Researcher: How does a binder grip a surface where small alanines and larger hydrophobic side chains lie among charged groups? That is the problem posed by this site on a DUF3717 domain-containing protein from Pseudomonadota.

The target sequence is: GGLTRQQIHVTDLEAAINWWRERRPSPDNISAAPEVRALAEPYALLALSRATLLDVTTLKPLALDAWLAWYATLPDSPCIAI

The starting minibinder, 69 residues long, is: SPVELLLETDAVITEILKIVYREGRKQGMSKEEIKKIMIRILRVIKGPLSEEEAEEFVDRVIKKAEEEQ

Here is the predicted structure of the unmutated complex.
Amino acid sequence: GGLTRQQIHVTDLEAAINWWRERRPSPDNISAAPEVRALAEPYALLALSRATLLDVTTLKPLALDAWLAWYATLPDSPCIAI
Amino acid sequence: SPVELLLETDAVITEILKIVYREGRKQGMSKEEIKKIMIRILRVIKGPLSEEEAEEFVDRVIKKAEEEQ
Repeated sequence: GGLTRQQIHVTDLEAAINWWRERRPSPDNISAAPEVRALAEPYALLALSRATLLDVTTLKPLALDAWLAWYATLPDSPCIAI
Repeated sequence: SPVELLLETDAVITEILKIVYREGRKQGMSKEEIKKIMIRILRVIKGPLSEEEAEEFVDRVIKKAEEEQ
């Protein structure tokens, strides 16, 4: 049966943050991109709690959109694209 | 310049790190434990910062958080 992926591993969250940071660098050394900021908050809270998993349903809308954009760059979860 | 580096991280990172500091202290974590977590968060968000640069910024954030109630 199909399982809904409702949890995000901290290392995947770090990868998403890295991807957005590289995608939207700060050429004038001003504020992080909106997507990095949106993902930084849940990452920070996860790090504080020392948990390794985050419930995707707790993401605020911008954070969820940022996560999904990165996730879409990966092969589909149940199938590996070739 | 040091001011430009601080401004790059100030609007978002400072507020996030203050929250981490205050919540960690509420939970009874030592300042040393919280500081290590804050440095890791900062380096993930800002990328290529040295450990020394990250520590200096985190120390400033902790001072600000302690001055506020």

Modeller: It has to cover the nonpolar patches while leaving the charges either water or a partner. All the structures and binding outcomes we discuss are computed, not measured. At the start, the binder's first helix lays Val12, Ile16 and Val20 along the target helix from Arg37 to Leu48. Its second helix adds Ile37, Ile41, Val44 and Ile45. Each round changes the template, meaning the best binder so far, and is compared with it.

Researcher: What happens with Met29 to Ile and Ile45 to Glu?

Modeller: The design ranks far lower. In a binder loop, Ile29 only grazes target Leu48, which methionine covered. Binder position 45 gives up packing on target Ala40, and its glutamate hydrogen-bonds to target Tyr43 but lies near target Glu14. The binder shifts, perhaps through both charge repulsion and lost packing.

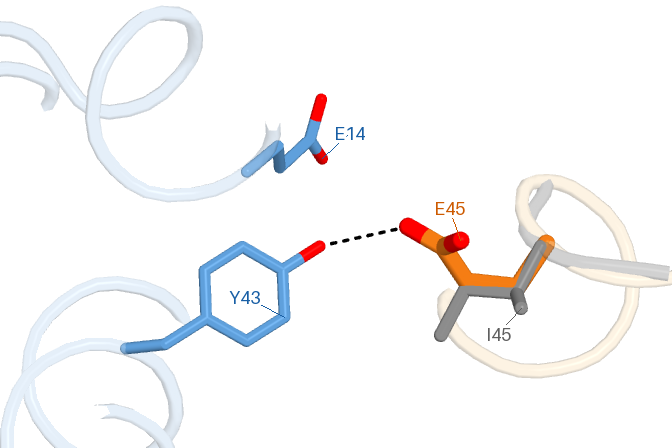
Ile45 to Glu near target Glu14 and Tyr43, with the old binder laid onto the new pose, the old side chain gray, the new one orange and target residues blue. The close-ups each come from a single predicted structure, whose polar contacts are dashed; only those that persist from model to model count as bonds in the text.

Researcher: And Leu5 to Ser with Ile41 to Val?

Modeller: Predicted affinity is about the same, so the template stays. Binder loop residue 5 goes from no steady contact to brushing target Ile30. The shorter Val41 keeps target Tyr43 and Ala44 but no longer reaches target Ala47, a loss that seems tolerable.

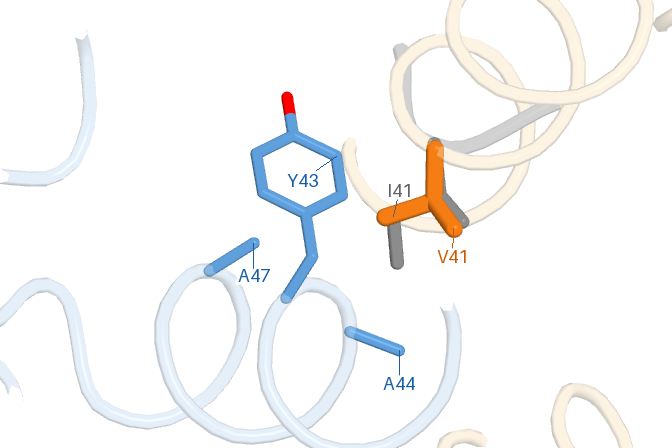
Ile41 to Val beside target Tyr43, Ala44 and Ala47.

Researcher: What about Glu4 to Ser and Ile45 to Arg?

Modeller: That scores far below the template. Binder loop residue 4 has no steady contact in either form, and Arg45 loses target Ala40. The pose moves, and binder Val44 loses its packing on target Ile17 and its backbone hydrogen bond to target Arg21. With either charge faring badly, position 45 probably needs a nonpolar side chain.

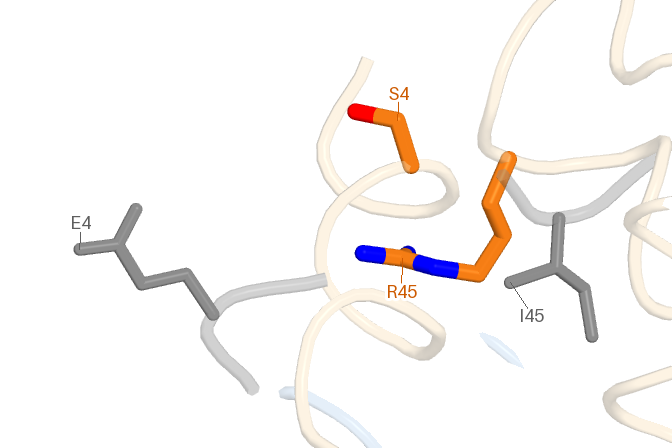
Ile45 to Arg and Glu4 to Ser, with the old binder laid onto the new pose.

Researcher: How do Leu7 to Asn and Gly24 to Val fare?

Modeller: They are predicted to weaken binding greatly. Binder loop residue 7 stays off the interface. In the first helix, Val24 packs against target Leu48, which glycine hardly reached, and binder Thr9 gains contacts with target Ser31 and Ala32. These gains don't explain the decline.

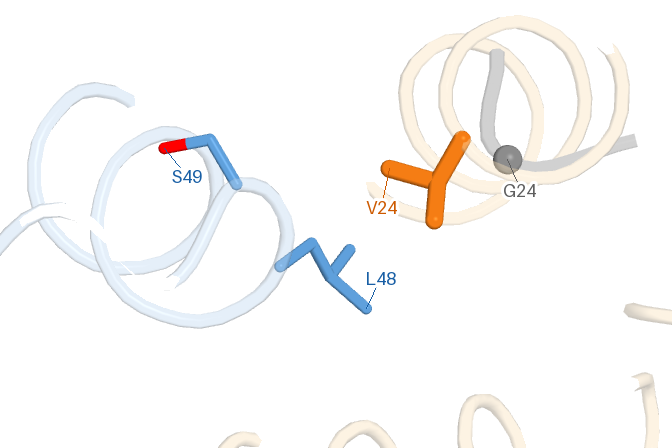
Gly24 to Val near target Leu48 and Ser49.

Researcher: Suppose we take Val12 to Thr and Glu23 to Lys, both in the first helix?

Modeller: The ranking is essentially unchanged. Threonine, shaped much like valine, still rests on target Arg37. Lys23 keeps target Leu48 and adds target Leu45, with no evident benefit.

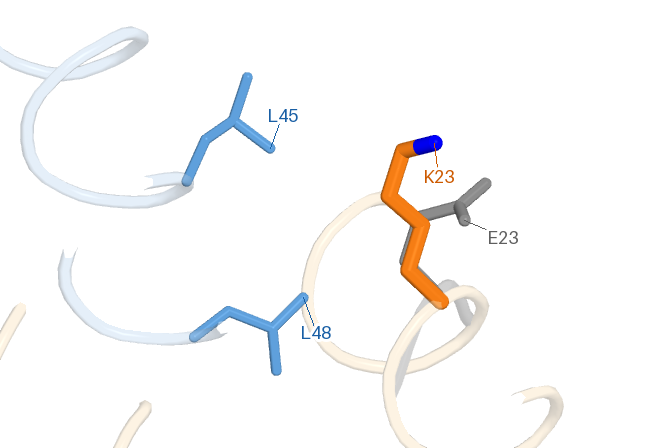
Glu23 to Lys beside target Leu45 and Leu48.

Researcher: What of Ala11 to Val and Ile16 to Trp?

Modeller: Predicted affinity decreases. Binder residue 11 has no steady contact either way. Trp16 keeps target Ala40 and Glu41 and extends to target Ala44, which binder Val20 loses. Binder Ile41 also loses target Ala47, so the large ring may be disturbing nearby packing.

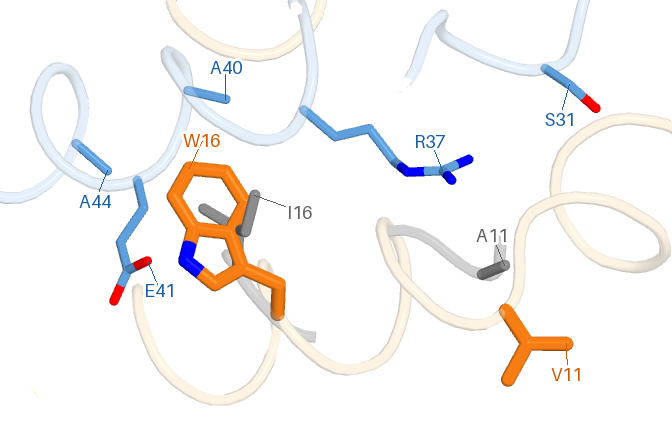
Ile16 to Trp and Ala11 to Val with target Ser31, Arg37, Ala40, Glu41 and Ala44.

Researcher: And Ile19 to Phe with Ile37 to Val?

Modeller: The pair scores about level with the template. In the first helix, Phe19 turns a glancing contact with target Leu45 into packing, while binder Val37 retains target Ala47. Binder Val20 loses target Ala44, possibly offsetting any gain.

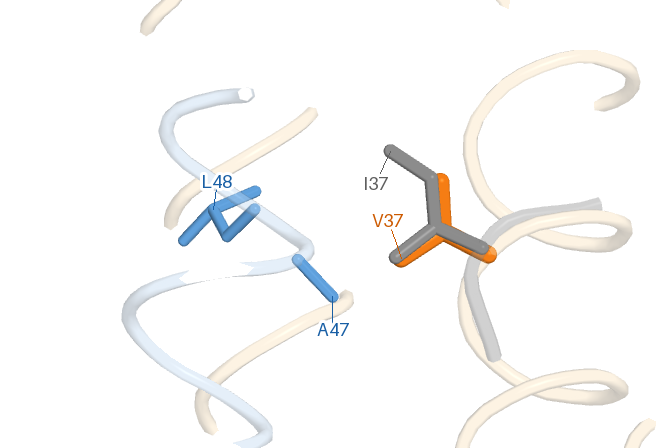
Ile37 to Val near target Ala47 and Leu48.

Researcher: What comes of Glu8 to His and Glu67 to Ala?

Modeller: Predicted affinity holds steady, and the starting design remains the template. These binder positions, in a loop and the third helix respectively, make no lasting target contact before or after.

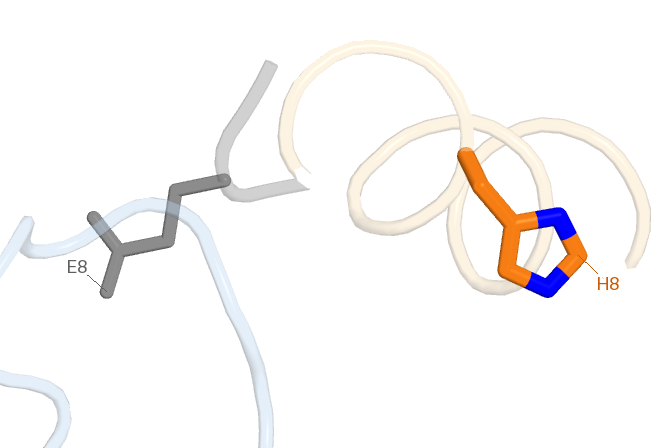
Glu8 to His, with the old binder laid onto the new pose.

Researcher: How about Leu5 to Ser and Ile45 to Leu?

Modeller: This ranks far higher, and both changes enter the template. Leu45 keeps target Ala40 and also reaches target Ile17, while Ser5 merely brushes target Ile30. Binder loop residue Asp10 gains a backbone-to-backbone hydrogen bond with target Ile30 and packs against target Ala32 and Arg37, though binder Glu23 loosens from target Leu48. Leucine branches farther from the backbone than isoleucine, which may suit this patch, but neither change appears alone.

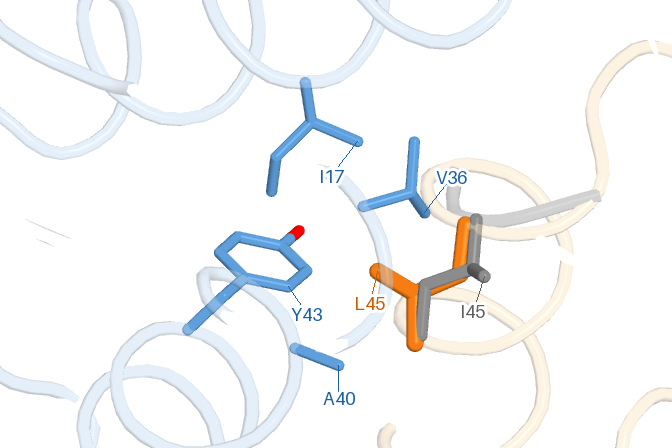
Ile45 to Leu among target Ile17, Val36, Ala40 and Tyr43.

Researcher: From that template, what do Arg40 to Gln and Lys46 to Gln do?

Modeller: Predicted affinity decreases sharply. In the second helix, Gln40 trades arginine's salt bridge with target Glu14 for a hydrogen bond to target Tyr43. Binder residue 46 moves its hydrogen bond from the backbone of target Asn29 to that of target Ile30, and binder Asp10 loses its recent gains. Either disruption could be responsible.

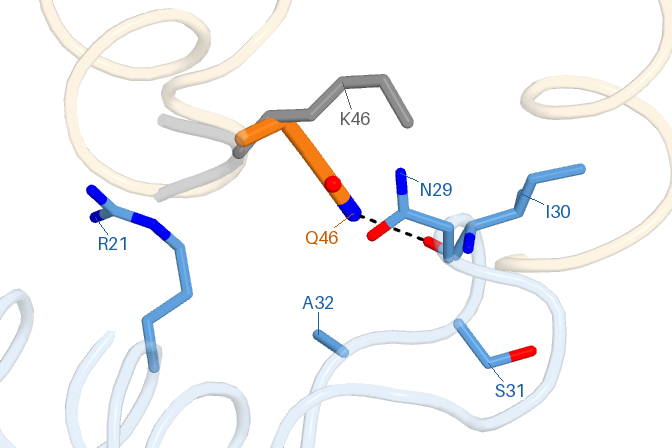
Lys46 to Gln with target Arg21, Asn29, Ile30, Ser31 and Ala32.

Researcher: And Arg40 to Gln paired with Gly24 to Ser?

Modeller: That also ranks far lower. Ser24, like glycine, hardly meets target Leu48, and Gln40 again swaps target Glu14 for target Tyr43. The missing salt bridge is a shared suspect, although replacing binder Gly24 also accompanies an earlier drop.

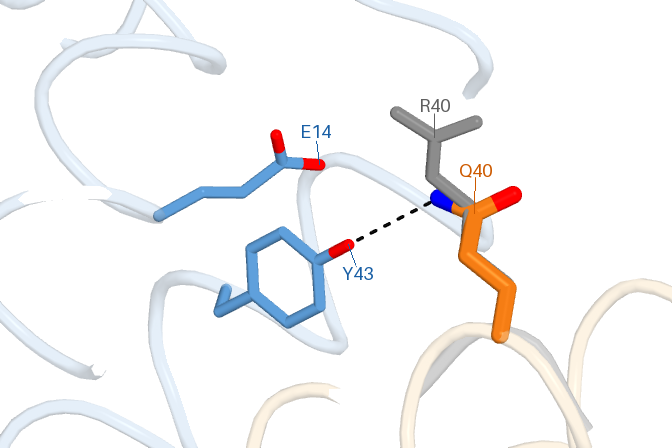
Arg40 to Gln near target Glu14 and Tyr43.

Researcher: What about Ile37 to Thr and Val44 to Ile?

Modeller: The design scores below the template. Binder Thr37 still meets target Ala47. Ile44 retains valine's packing on target Glu14, Ile17 and Tyr43, and its backbone bond to target Arg21. The contacts leave this result unexplained.

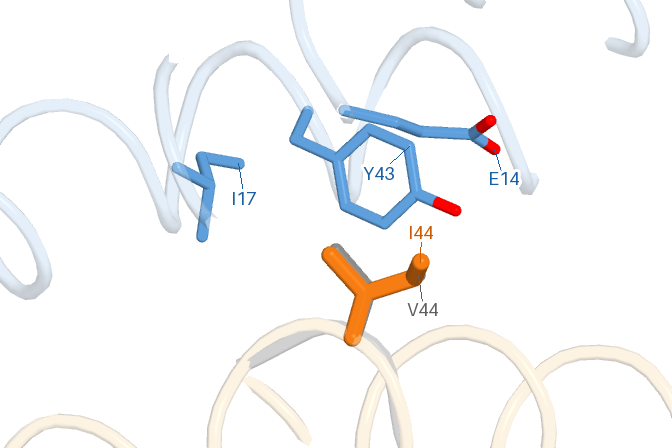
Val44 to Ile against target Glu14, Ile17 and Tyr43.

Researcher: How does a round with Val20 to Lys and Leu45 to Phe go?

Modeller: It ranks far lower, and the binder cannot be placed reliably. In the template, Val20 covers target Ala44 and Leu48, and Leu45 covers target Ile17 and Ala40. A charge on the first patch or a bulky ring on the second could spoil the fit.

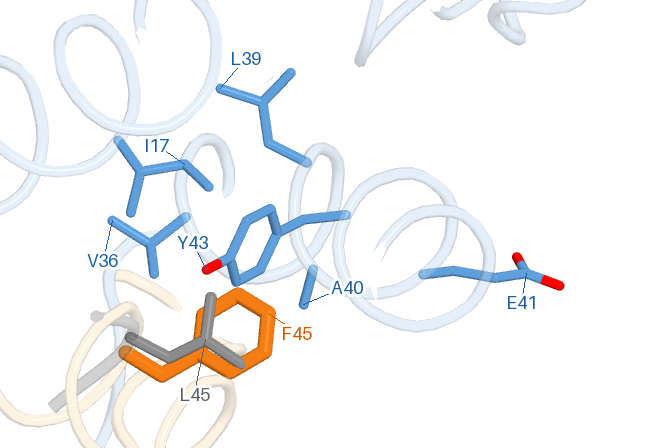
Leu45 to Phe, laid onto the earlier pose, with target Ile17, Val36, Leu39, Ala40, Glu41 and Tyr43.

Researcher: And Asp10 to Gln with Val20 to Ala?

Modeller: Binding is predicted to weaken greatly. Asp10 hydrogen-bonds to the target backbone at Ile30 and Ala32 and forms a salt bridge with target Arg37, whereas Gln10 has no stable contact. Ala20 scarcely reaches target Ala44 and Leu48. The binder shifts, plausibly because both ends of its first helix lose support.

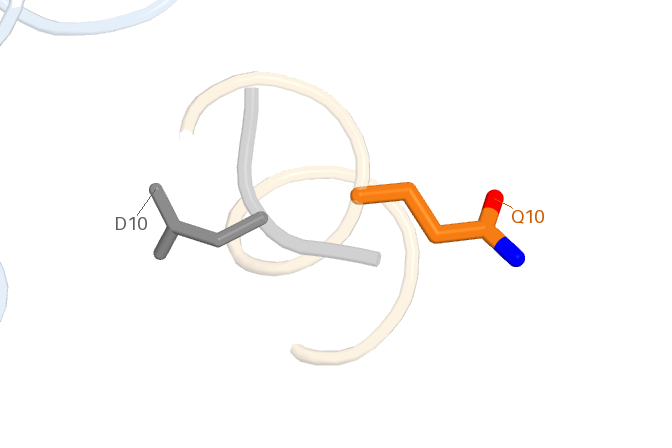
Asp10 to Gln, with the old binder laid onto the new pose.

Researcher: What follows from Arg40 to Tyr and Val44 to Ala?

Modeller: They score far below the template. Uncharged Tyr40 only skims target Glu14. Binder Ala44 lacks valine's packing and the backbone bond to target Arg21. The pose changes and binder Asp10 loses its hydrogen bonds to the target loop, suggesting that this part of the second helix helps seat the whole binder.

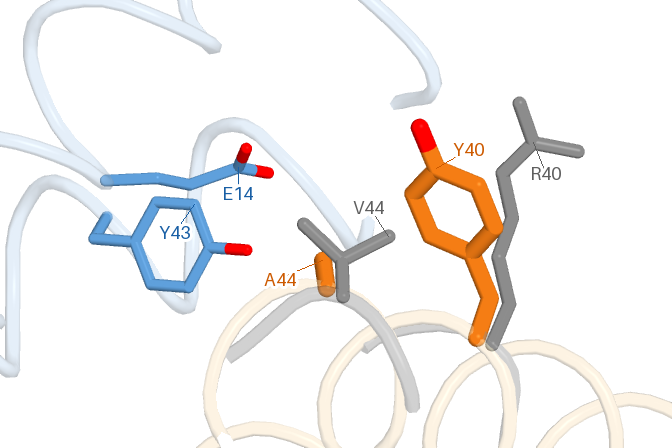
Val44 to Ala and Arg40 to Tyr near target Glu14 and Tyr43, with the old binder laid onto the new pose.

Researcher: What about Asp10 to Asn and Glu23 to Asp?

Modeller: Predicted affinity decreases steeply. Asp23 packs more closely on target Leu48, but Asn10 exchanges aspartate's whole network for a faint contact with target Asn29. Binder Lys46 also loses its bond to that residue. Asparagine is about aspartate's size but neutral, so the charge probably matters.

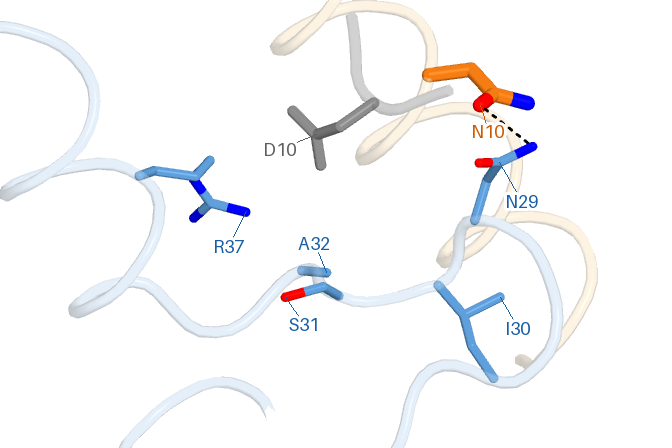
Asp10 to Asn with target Asn29, Ile30, Ser31, Ala32 and Arg37.

Researcher: And Ile16 to Gly with Gly24 to Ile?

Modeller: The variant ranks far lower, with no trustworthy bound arrangement. Gly16 removes the side chain covering target Ala40 and Glu41 and may destabilize the helix. Ile24 adds bulk near target Leu48, which could also contribute.

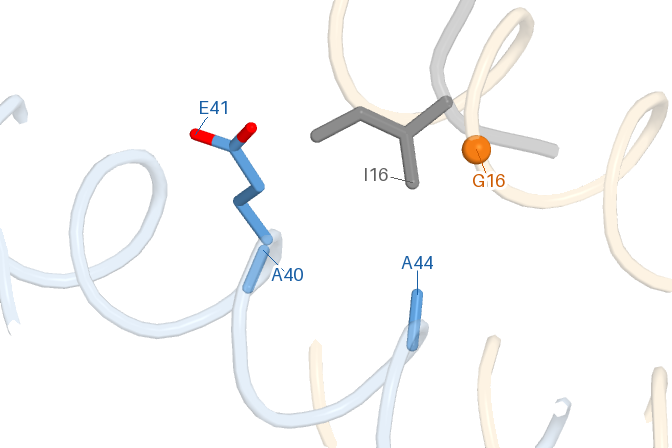
Ile16 to Gly near target Ala40, Glu41 and Ala44.

Researcher: How do Thr9 to Leu and Ile41 to Val fare?

Modeller: Predicted affinity increases, and both changes are kept. Binder loop residue 9 only brushes target Ile30 in either form. Val41 again keeps target Tyr43 and Ala44 and drops target Ala47, while binder Ile37 gains target Leu48. The helix may settle differently, but Val41 brings no gain in its earlier pairing, so neither change can take sole credit.

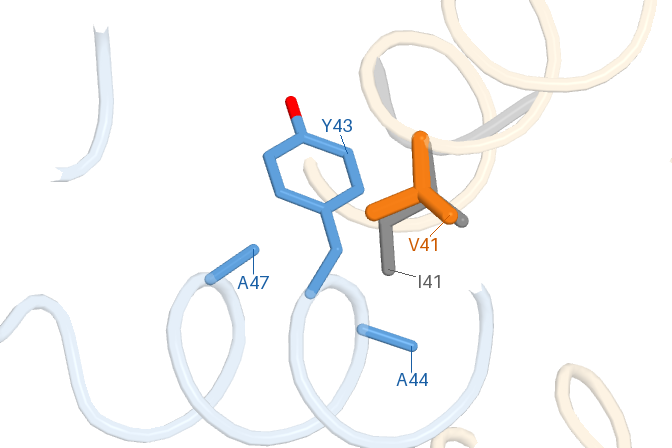
Ile41 to Val with target Tyr43, Ala44 and Ala47.

Researcher: Which design is best overall?

Modeller: That one, which ranks far higher than the start. It carries Leu5 to Ser, Thr9 to Leu, Ile41 to Val and Ile45 to Leu, and its interface is predicted with confidence.

Its sequence is: SPVESLLELDAVITEILKIVYREGRKQGMSKEEIKKIMIRVLRVLKGPLSEEEAEEFVDRVIKKAEEEQ

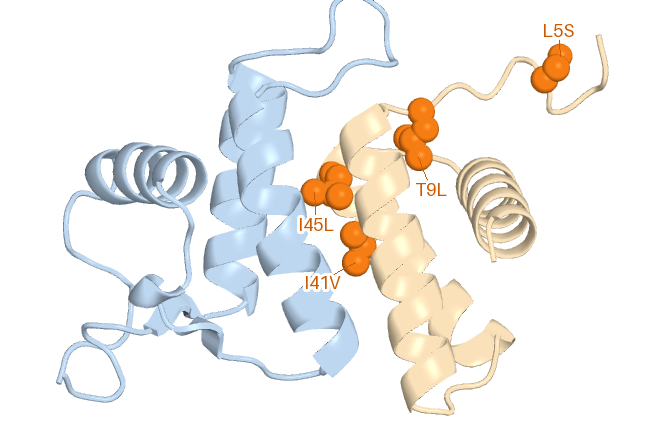
The whole final complex, with the target pale blue, the binder pale orange and side chains that differ from the start as orange spheres.

Researcher: So what does this target want from a binder?

Modeller: The changes come in pairs, so preferences at single positions are inferences. The predictions favor medium-sized aliphatic side chains over the target's helices: binder Ile16 on target Ala40 and Glu41, binder Val20 on target Ala44 and Leu48, and isoleucine or valine at binder positions 37 and 41. Binder Val44 and Leu45 cover target Ile17, with the Val44 backbone bonding to target Arg21.

Around that core, they favor binder Asp10, which links the target's loop and its Arg37, and binder Lys46, which bonds to the backbone of target Asn29. They also favor keeping binder Arg40, although its salt bridge to target Glu14 is not among the final design's steady contacts. They disfavor designs with a neutral residue at binder position 10, a charge at 20 or 45, a large ring at 16 or 45, a trimmed side chain at 16, 20 or 44, or a replacement for Gly24.